# Mutating a minibinder against a RelE/ParE family toxin

The target, a RelE/ParE family toxin from a type II toxin-antitoxin system: MTYKVILSTEVSQAIDSIHGYITTVLLSPQSAKNTVARILDGLKSLETFPEAGFDADEKIGLKINSKYPTRGKIIGQYILLYFIDQAQKTVFLSHLFHTKSDYVTLLQSKNNKNSKSSF

The starting design, an 83-residue minibinder: DPAVLELAIVRERVSEVREVEVRVAGVVVRFTVDPERDADGLVRRRFPGRDADGRPVTVNLIHLVPEEDGEPLLYLMVYVVRQ

This is the structural model for those sequences.
């Protein structure tokens, strides 16, 4: 049984930004390539193991989406936030942040300015 | 809402130049992968297409070919944005 994975614009843009930063700022194009490959491998694993992640709402102390519990998955130095719709067998990718970034504050700021879910 | 982006992620060995075909959201995407040319970085392309109902879409393609265990390995992400 495999799940369909739905990409958000935030995750797509985050992947581009991660690649660009490591390539052009850190001047490490091989590391950039390997990092993106690890991220894509982590995304693909959700097709078979969507429930392997952790409860991100509990860990963060913030209910990120009003409709779905938020799951988290650590991929190297990054945290992927996503949702599962079990009835549709679908995973919705929400955000991808560096684990050391202040992503909790970023999520709270976005929730205050735009309280509507974008799914 | 155009933010709903169906995607396909492909992971497979690529030892020589080949054409890759992927179906996503009723769109068939074909492109060439060259493991030596594409080893240097991420390839990103956007181009117009049509879904199975003839509706216009934008196709987004990201691919790269890192080495894993000394072998070139294609990582490909394709997703479609409805107009």
């Amino acid at each position: 049984m495999t799940y369909k994975v739905i990409l958000s614009t935030e995750v797509s843009q985050a992947i581009d930004s991660i690649h660009g930063y490591i390539t052009t700022v850190l001047l490490s194009p091989q590391s950039a390539k390997n990092t993106v490959a690890r991220i894509l491998d982590g995304l693909k694993s959700l097709e078979t193991f969507p429930e392997a992640g952790f409860d991100a709402d509990e860990k963060i102390g913030l209910k990120i989406n009003s409709k779905y519990p938020t799951r988290g998955k650590i991929i190297g130095q990054y945290i992927l936030l996503y949702f599962i719709d079990q009835a549709q067998k679908t995973v919705f990718l929400s955000h991808l942040f560096h684990t050391k970034s202040d992503y909790v504050t970023l999520l709270q700021s976005k929730n205050n300015k735009n309280s509507k879910s974008s799914f | 809402d155009p933010a709903v982006l169906e995607l396909a992620i492909v992971r497979e060995r690529v030892s020589e130049v080949r054409e890759v075909e992927v179906r996503v959201a009723g769109v068939v995407v074909r492109f060439t992968v060259d493991p030596e040319r594409d080893a240097d970085g991420l390839v990103r392309r956007r181009f117009p297409g049509r879904d199975a109902d003839g509706r216009p879409v934008t196709v987004n393609l990201i691919h790269l070919v890192p080495e894993e265990d000394g072998e070139p390995l294609l990582y490909l992400m394709v997703y479609v944005v409805r107009q």

The site combined a target strand, K4 to S8, with neighboring helices. It offered hydrophobic side chains, including L7, I15, V36, L40 and L43, alongside polar ones such as S12, D16, H19, K33 and D41.

Every structure and effect on binding described here came from computation, not experiment. Each trial mutated the parent, the best binder so far, and its mutations were carried forward only if the variant ranked higher.

## Trial 1

The binder changed from V to A at position 4 and Y to Q at position 79. V4 had grazed target I6, while Y79 had rested on target L7 and hydrogen-bonded to S12. In the computational screen, the pair was predicted to weaken binding. No reliable pose emerged. Losing the aromatic ring may have mattered, but neither mutation was tested alone.

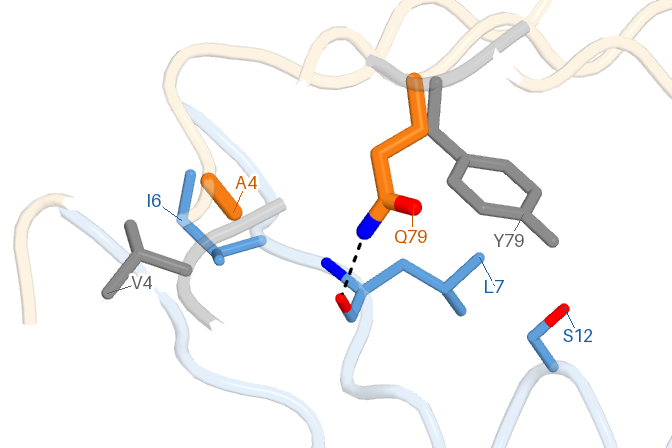
Y79Q and V4A near target I6, L7 and S12, with old side chains in gray, new ones in orange and target residues in blue. Throughout, dashed lines are the polar contacts of just the one model drawn; the text counts only contacts that most of the models share.

## Trial 2

R to H at position 11 replaced an arginine that had formed a salt bridge with target D41. The prediction flagged this variant as probably looser than the parent. Its placement was uncertain, but histidine, shorter and mostly uncharged, was presumably a poorer partner for aspartate.

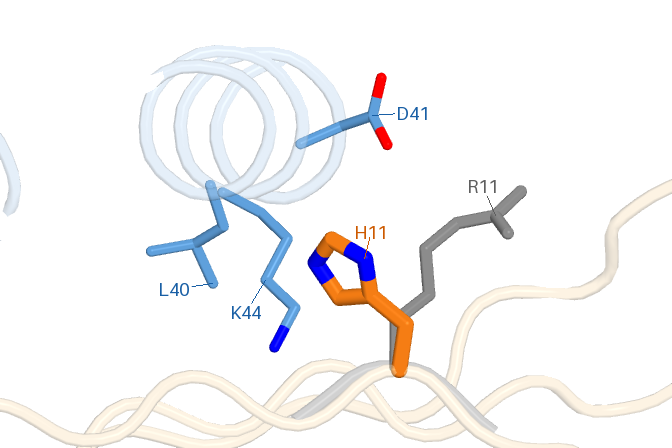
R11H beside target L40, D41 and K44.

## Trial 3

D to E at position 1 lengthened a loop residue with no lasting target contact. Carrying this mutation, the modelled complex appeared about as stable as the parent's. Glutamate found no steady partner either, which likely explained the result.

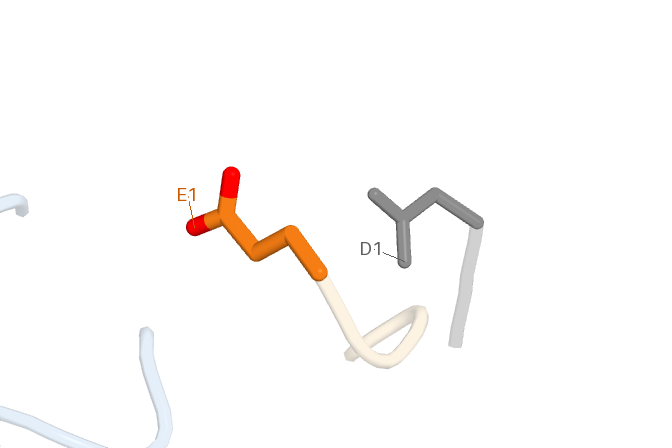
D1E, with the old binder laid onto the new pose and no target residue close enough to draw.

## Trial 4

D to Y at position 40 altered a loop residue that had only brushed target K33. With tyrosine, the binder was expected to grip about as well as the parent. The contact stayed marginal, suggesting that the ring added little useful surface.

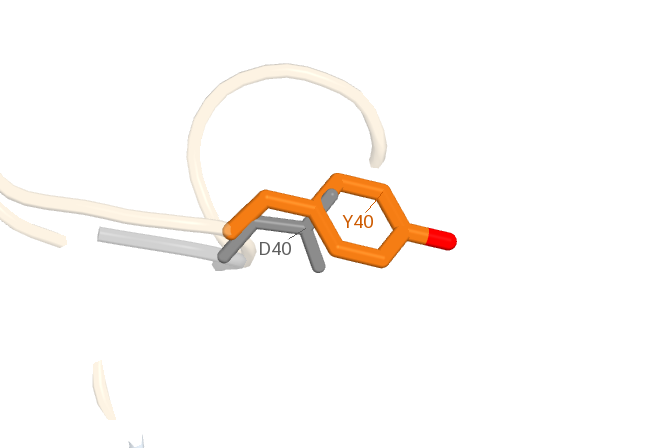
D40Y, with no target residue near enough to show.

## Trial 5

The first strand received L to F at position 5 and L to P at position 7. Binder L5 had lightly touched target I6 and L7, and binder L7 had packed against target V5 and L7. The screen predicted weaker binding and gave no dependable pose. Proline lacks a backbone NH and fits strands poorly, making it a plausible cause, though phenylalanine could have contributed.

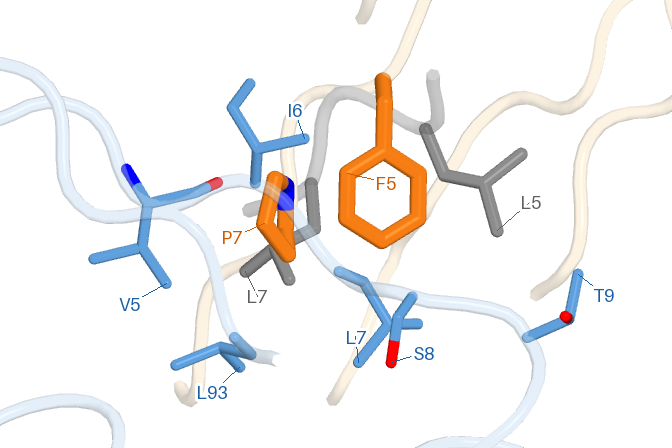
L7P and L5F laid onto the parent's pose, near target V5, I6, L7 and T9.

## Trial 6

E to D at position 6 came with L to Y at position 7. The glutamate had lain against target K4, and the leucine against target V5 and L7. This pair was computed to be probably looser than the parent. Its contacts could not be assigned. A shorter acid or a bulkier ring might each have spoiled the fit along the target strand.

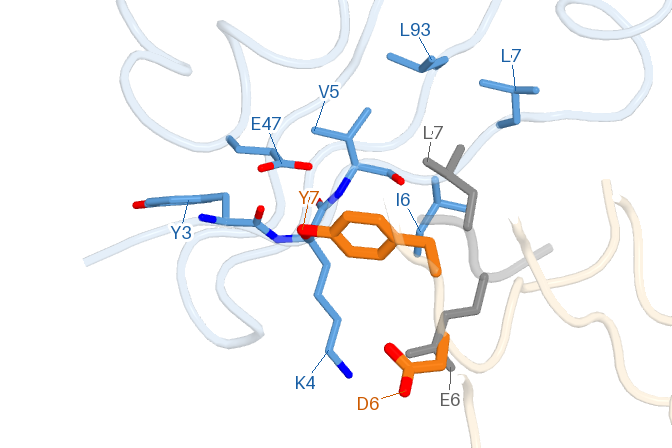
L7Y and E6D near target K4, V5, I6 and L7.

## Trial 7

D to F at position 1 accompanied E to R at position 6. Binder D1 had no regular partner, whereas E6 had contacted target K4. Carrying both, the complex appeared less stable in the prediction, and its geometry was uncertain. Arginine may have been repelled by the target lysine, although an effect of phenylalanine could not be excluded.

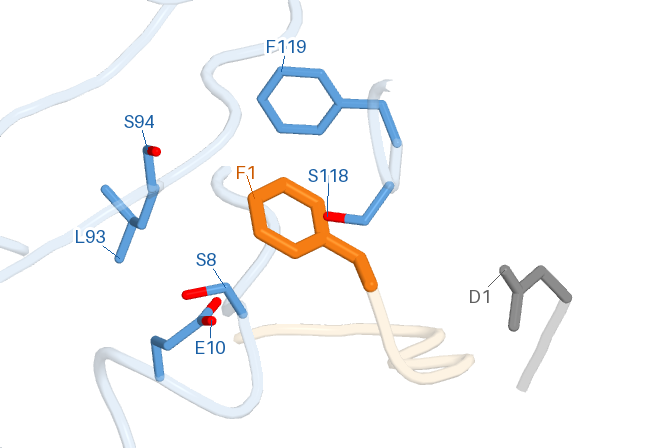
D1F laid onto the parent's pose, near target S8, E10, L93 and F119.

## Trial 8

This trial made D to P at position 1 and A to Y at position 39. D1 had lacked steady contacts, and the helical A39 had formed a backbone hydrogen bond to target K33. With these mutations, the predicted grip was about the same. P1 stayed unengaged and Y39 kept the bond, which probably depended little on its side chain.

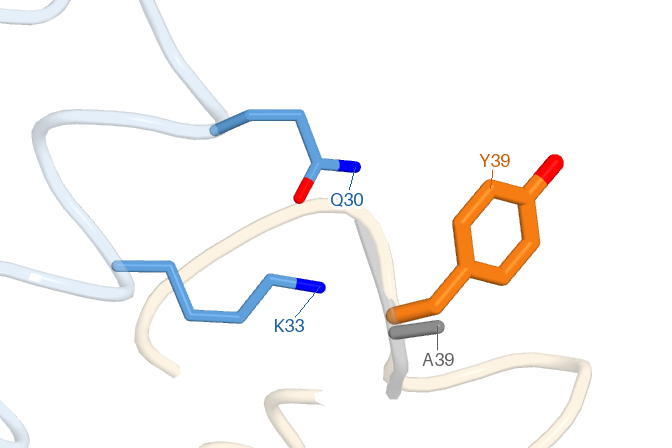
A39Y beside target Q30 and K33.

## Trial 9

The mutations were L to V at position 5, P to A at position 66 and M to L at position 77. On the target, the leucine had grazed I6 and L7, the proline had met K33 and A37, and the methionine had reached L7, I15 and L40. In the screen, the set was predicted to leave binding essentially unchanged.

Binder V5 brushed only target I6, A66 disengaged, and L77 retained only target L40. Binder L7, however, gained packing against target I6, which may have offset those losses.

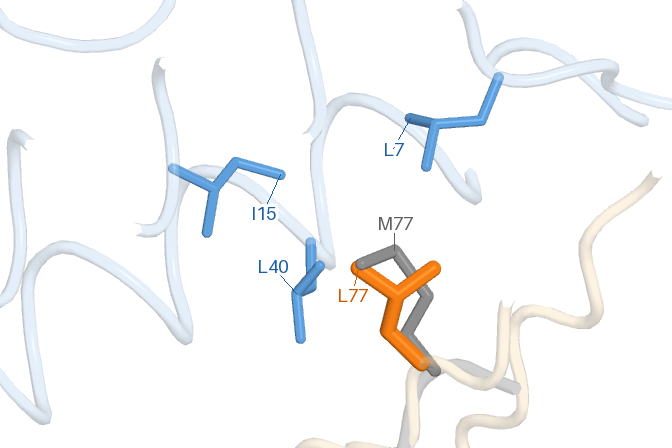
M77L among target L7, I15 and L40.

## Trial 10

I to L at position 9 was paired with M to L at position 77. I9 had packed against target L43 and K44, with a backbone hydrogen bond to K44, and M77 had spanned target L7, I15 and L40. The prediction marked the pair as probably looser than the parent, without a trustworthy pose. Since L77 had been tolerated in trial 9, albeit in different company, suspicion fell on position 9. Isoleucine's beta-branched shape may have suited that strand better.

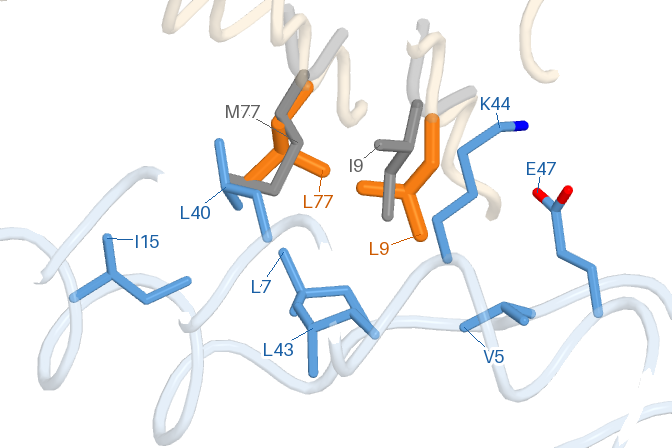
I9L and M77L near target L7, I15, L40, L43 and K44.

## Trial 11

This variant combined L to V at position 5, L to F at position 64 and Y to I at position 75. L5 had skimmed target I6 and L7, L64 had sat against target K33, V36 and A37, and Y75 had covered target A37, L40 and D41. Carrying all three, the modelled complex appeared less stable than the parent's. The binder could not be placed reliably, so contacts offered no explanation.

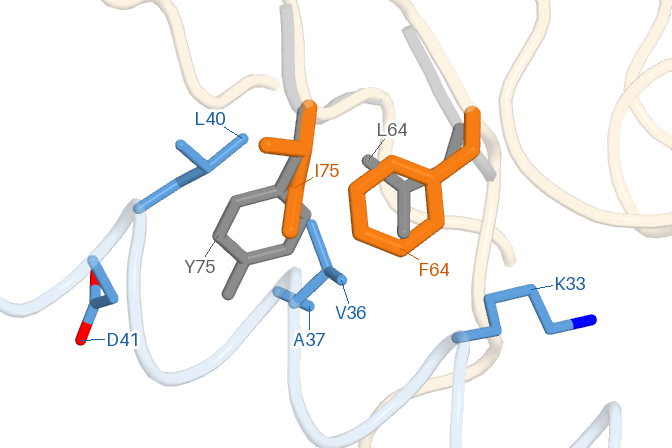
L64F and Y75I laid onto the parent's pose, by target K33, V36, A37, L40 and D41.

## Trial 12

L to F at position 64 came alone, replacing the leucine against target K33, V36 and A37. With it, the binder was predicted to hold the target about as well as the parent. F64 kept those contacts and also reached target L40. Because valine at position 5 had been tolerated too, losing binder Y75 became the likeliest explanation for trial 11.

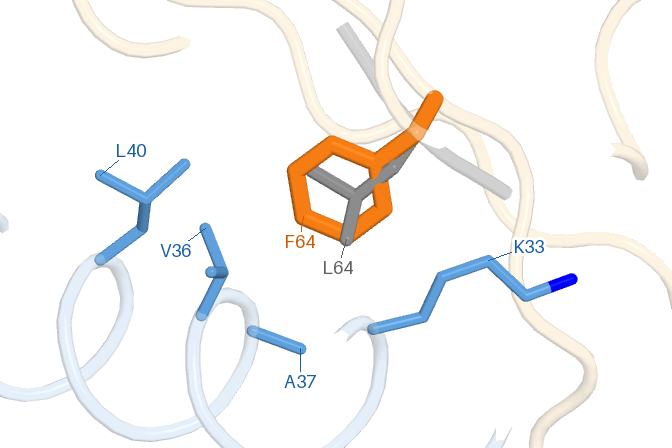
L64F against target K33, V36, A37 and L40.

## Trial 13

The binder received I to Y at position 9, A to G at position 39 and Y to G at position 79. I9 had engaged target L43 and K44, A39 had bonded to target K33, and Y79 had contacted target L7 and S12. The screen predicted weaker binding, and no convincing pose was found. Crowding at position 9, a more flexible helix and lost packing at position 79 were all possible causes.

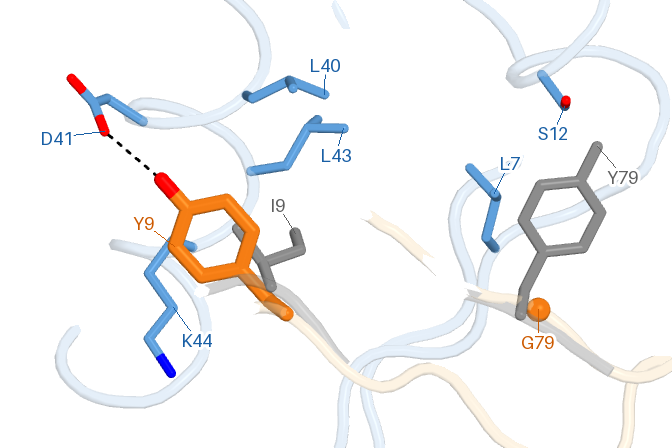
I9Y and Y79G near target L7, S12, L43 and K44.

## Trial 14

L to G at position 5 removed a side chain that had only grazed target I6 and L7. The prediction flagged this variant as probably far tighter than the parent, and it became the new parent.

Binder G5 and V4 now made backbone-to-backbone hydrogen bonds with target L7, as did binder P2 with target T9. V4 also packed against T9. Meanwhile, binder L42 lost its packing with target V36, and Y79 its bond to target S12. Glycine usually favors strands poorly, but here its small size or flexibility may have let the two backbones pair more closely.

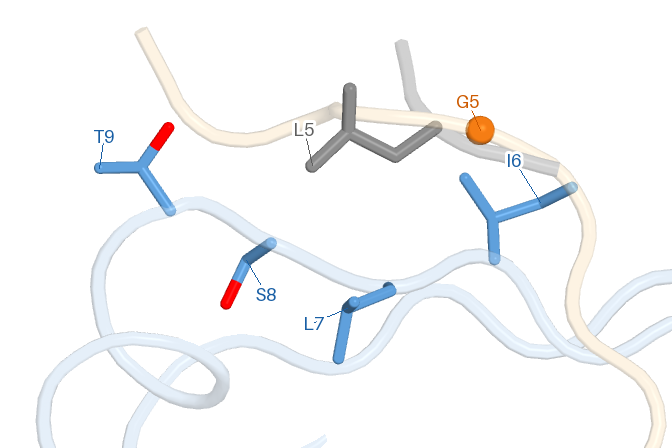
L5G alongside target I6, L7, S8 and T9.

## Trial 15

The G5 parent received L to Y at position 42, P to R at position 66 and L to A at position 74. The loop residue L42 had met target H19 through packing and a backbone hydrogen bond. P66 had brushed target K33, N34 and A37, and L74 had no consistent contact. Carrying these mutations, the modelled complex appeared more stable, and all three were kept.

Y42 packed against target I15, H19 and V36 and hydrogen-bonded to D16, while R66 hydrogen-bonded to target N34. Elsewhere, binder V65 gained a backbone hydrogen bond to target K33, M77 packed against target L7, and Y79 regained its bond to target S12. Tyrosine's ring and hydroxyl plausibly suited this partly polar patch, and arginine offered reach, but their contributions were not separated.

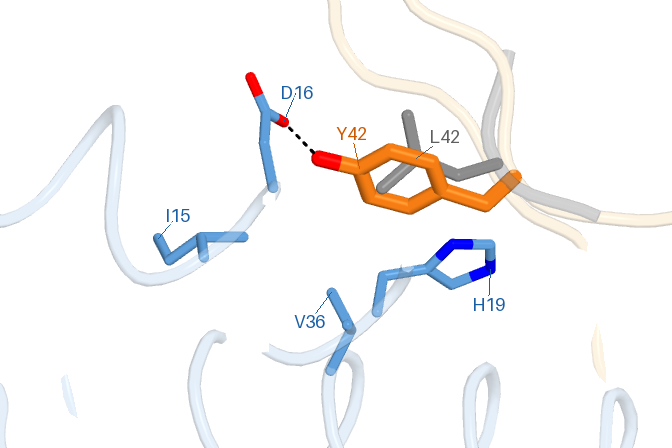
L42Y among target I15, D16, H19 and V36.

## Trial 16

I to R at position 62 came with Y to W at position 79, both in strands. I62 had scarcely reached target D16, while Y79 had lain on target L7 and bonded to S12. With this pair, the binder was predicted to grip better, and it became the parent.

R62 packed against target D16 and formed a salt bridge with it. W79 covered target L7 and S12 without the hydrogen bond, and binder Y42 lost its packing with target V36. The charge pair, the broader ring or both could have supplied the gain.

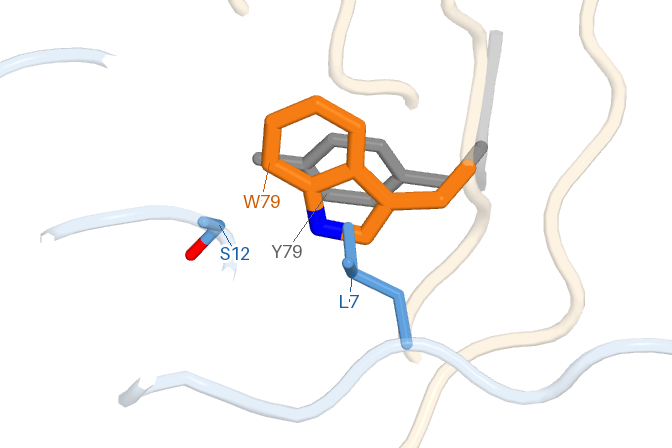
Y79W over target L7 and S12.

## Trial 17

E to Q at position 6 accompanied L to M at position 64. In this parent, E6 had packed against target K4 and I6, and L64 against target V36. The screen predicted essentially unchanged binding. Q6 preserved its contacts, suggesting that a negative charge was unnecessary there. M64 added target K33 and A37 without evident benefit.

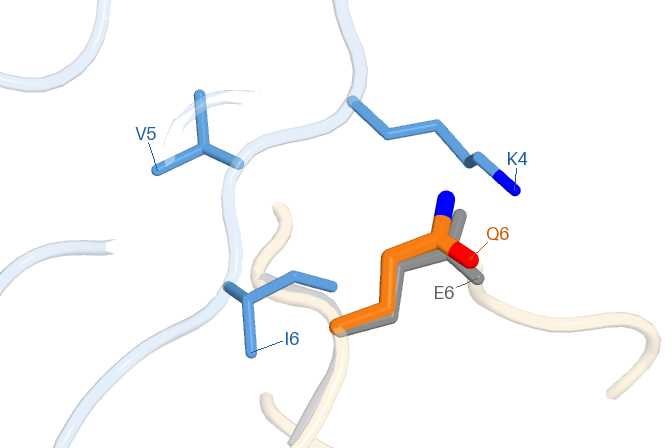
E6Q beside target K4, V5 and I6.

## Trial 18

P to Y at position 2 changed a loop residue that had lightly touched target T9. The variant was computed to be probably indistinguishable from the parent. Y2 made a backbone-to-backbone hydrogen bond with T9, but proline had managed one in trial 14, so this may have added little.

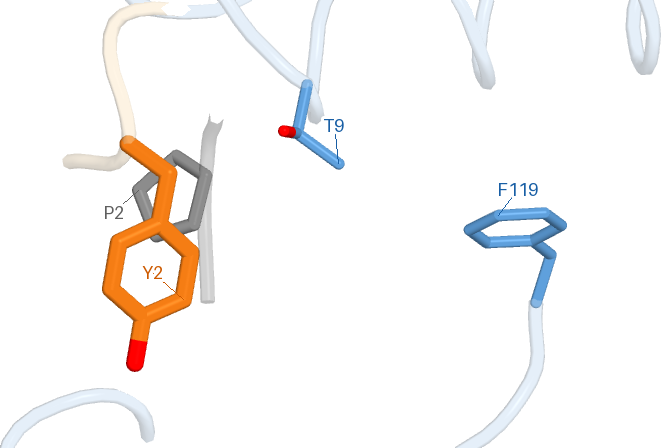
P2Y near target T9 and F119.

## The best design

The design from trial 16 ranked best, with predicted binding far better than at the start. It carried G5, Y42, R62, R66, A74 and W79 as its mutations.

Its sequence: DPAVGELAIVRERVSEVREVEVRVAGVVVRFTVDPERDADGYVRRRFPGRDADGRPVTVNLRHLVREEDGEPLAYLMVWVVRQ

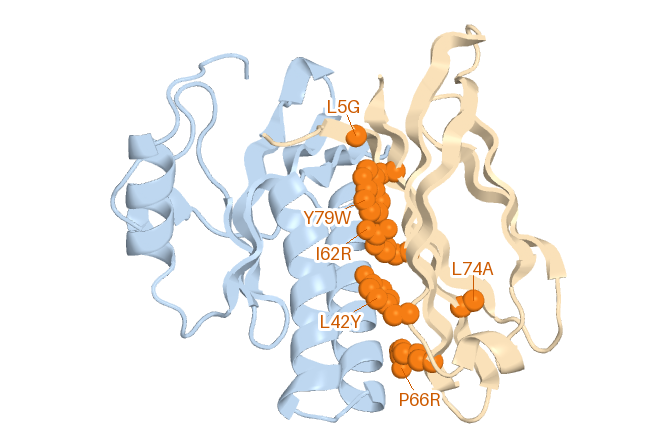
The final complex, with the target in pale blue, the binder in pale orange and side chains that differ from the start as orange spheres.

## What this target wants from a binder

The predictions favored pairing the binder's first strand with the backbone of target V5 and L7. Glycine at binder position 5 gave the only gain traceable to a single mutation. Beside that pairing, they favored hydrophobic cover: binder L7 on target V5 and L7, I9 on target L40, L43 and K44, Y75 on target A37, L40 and D41, and a large aromatic at position 79 on target L7 and S12.

They also favored partners for the target's aspartates, with binder R11 facing D41 and binder Y42 and R62 facing D16, although the latter two arrived alongside other mutations. Binder positions 64 and 77 tolerated the other hydrophobic side chains tried in at least one variant each, while changes at 1, 2, 39 and 40 brought no predicted gain.

The clearest change to avoid was histidine at binder position 11. Less certainly, because the evidence came from combined mutations, the predictions disfavored aspartate or arginine at 6, proline or tyrosine at 7, leucine or tyrosine at 9, and removing the aromatic rings at 75 and 79.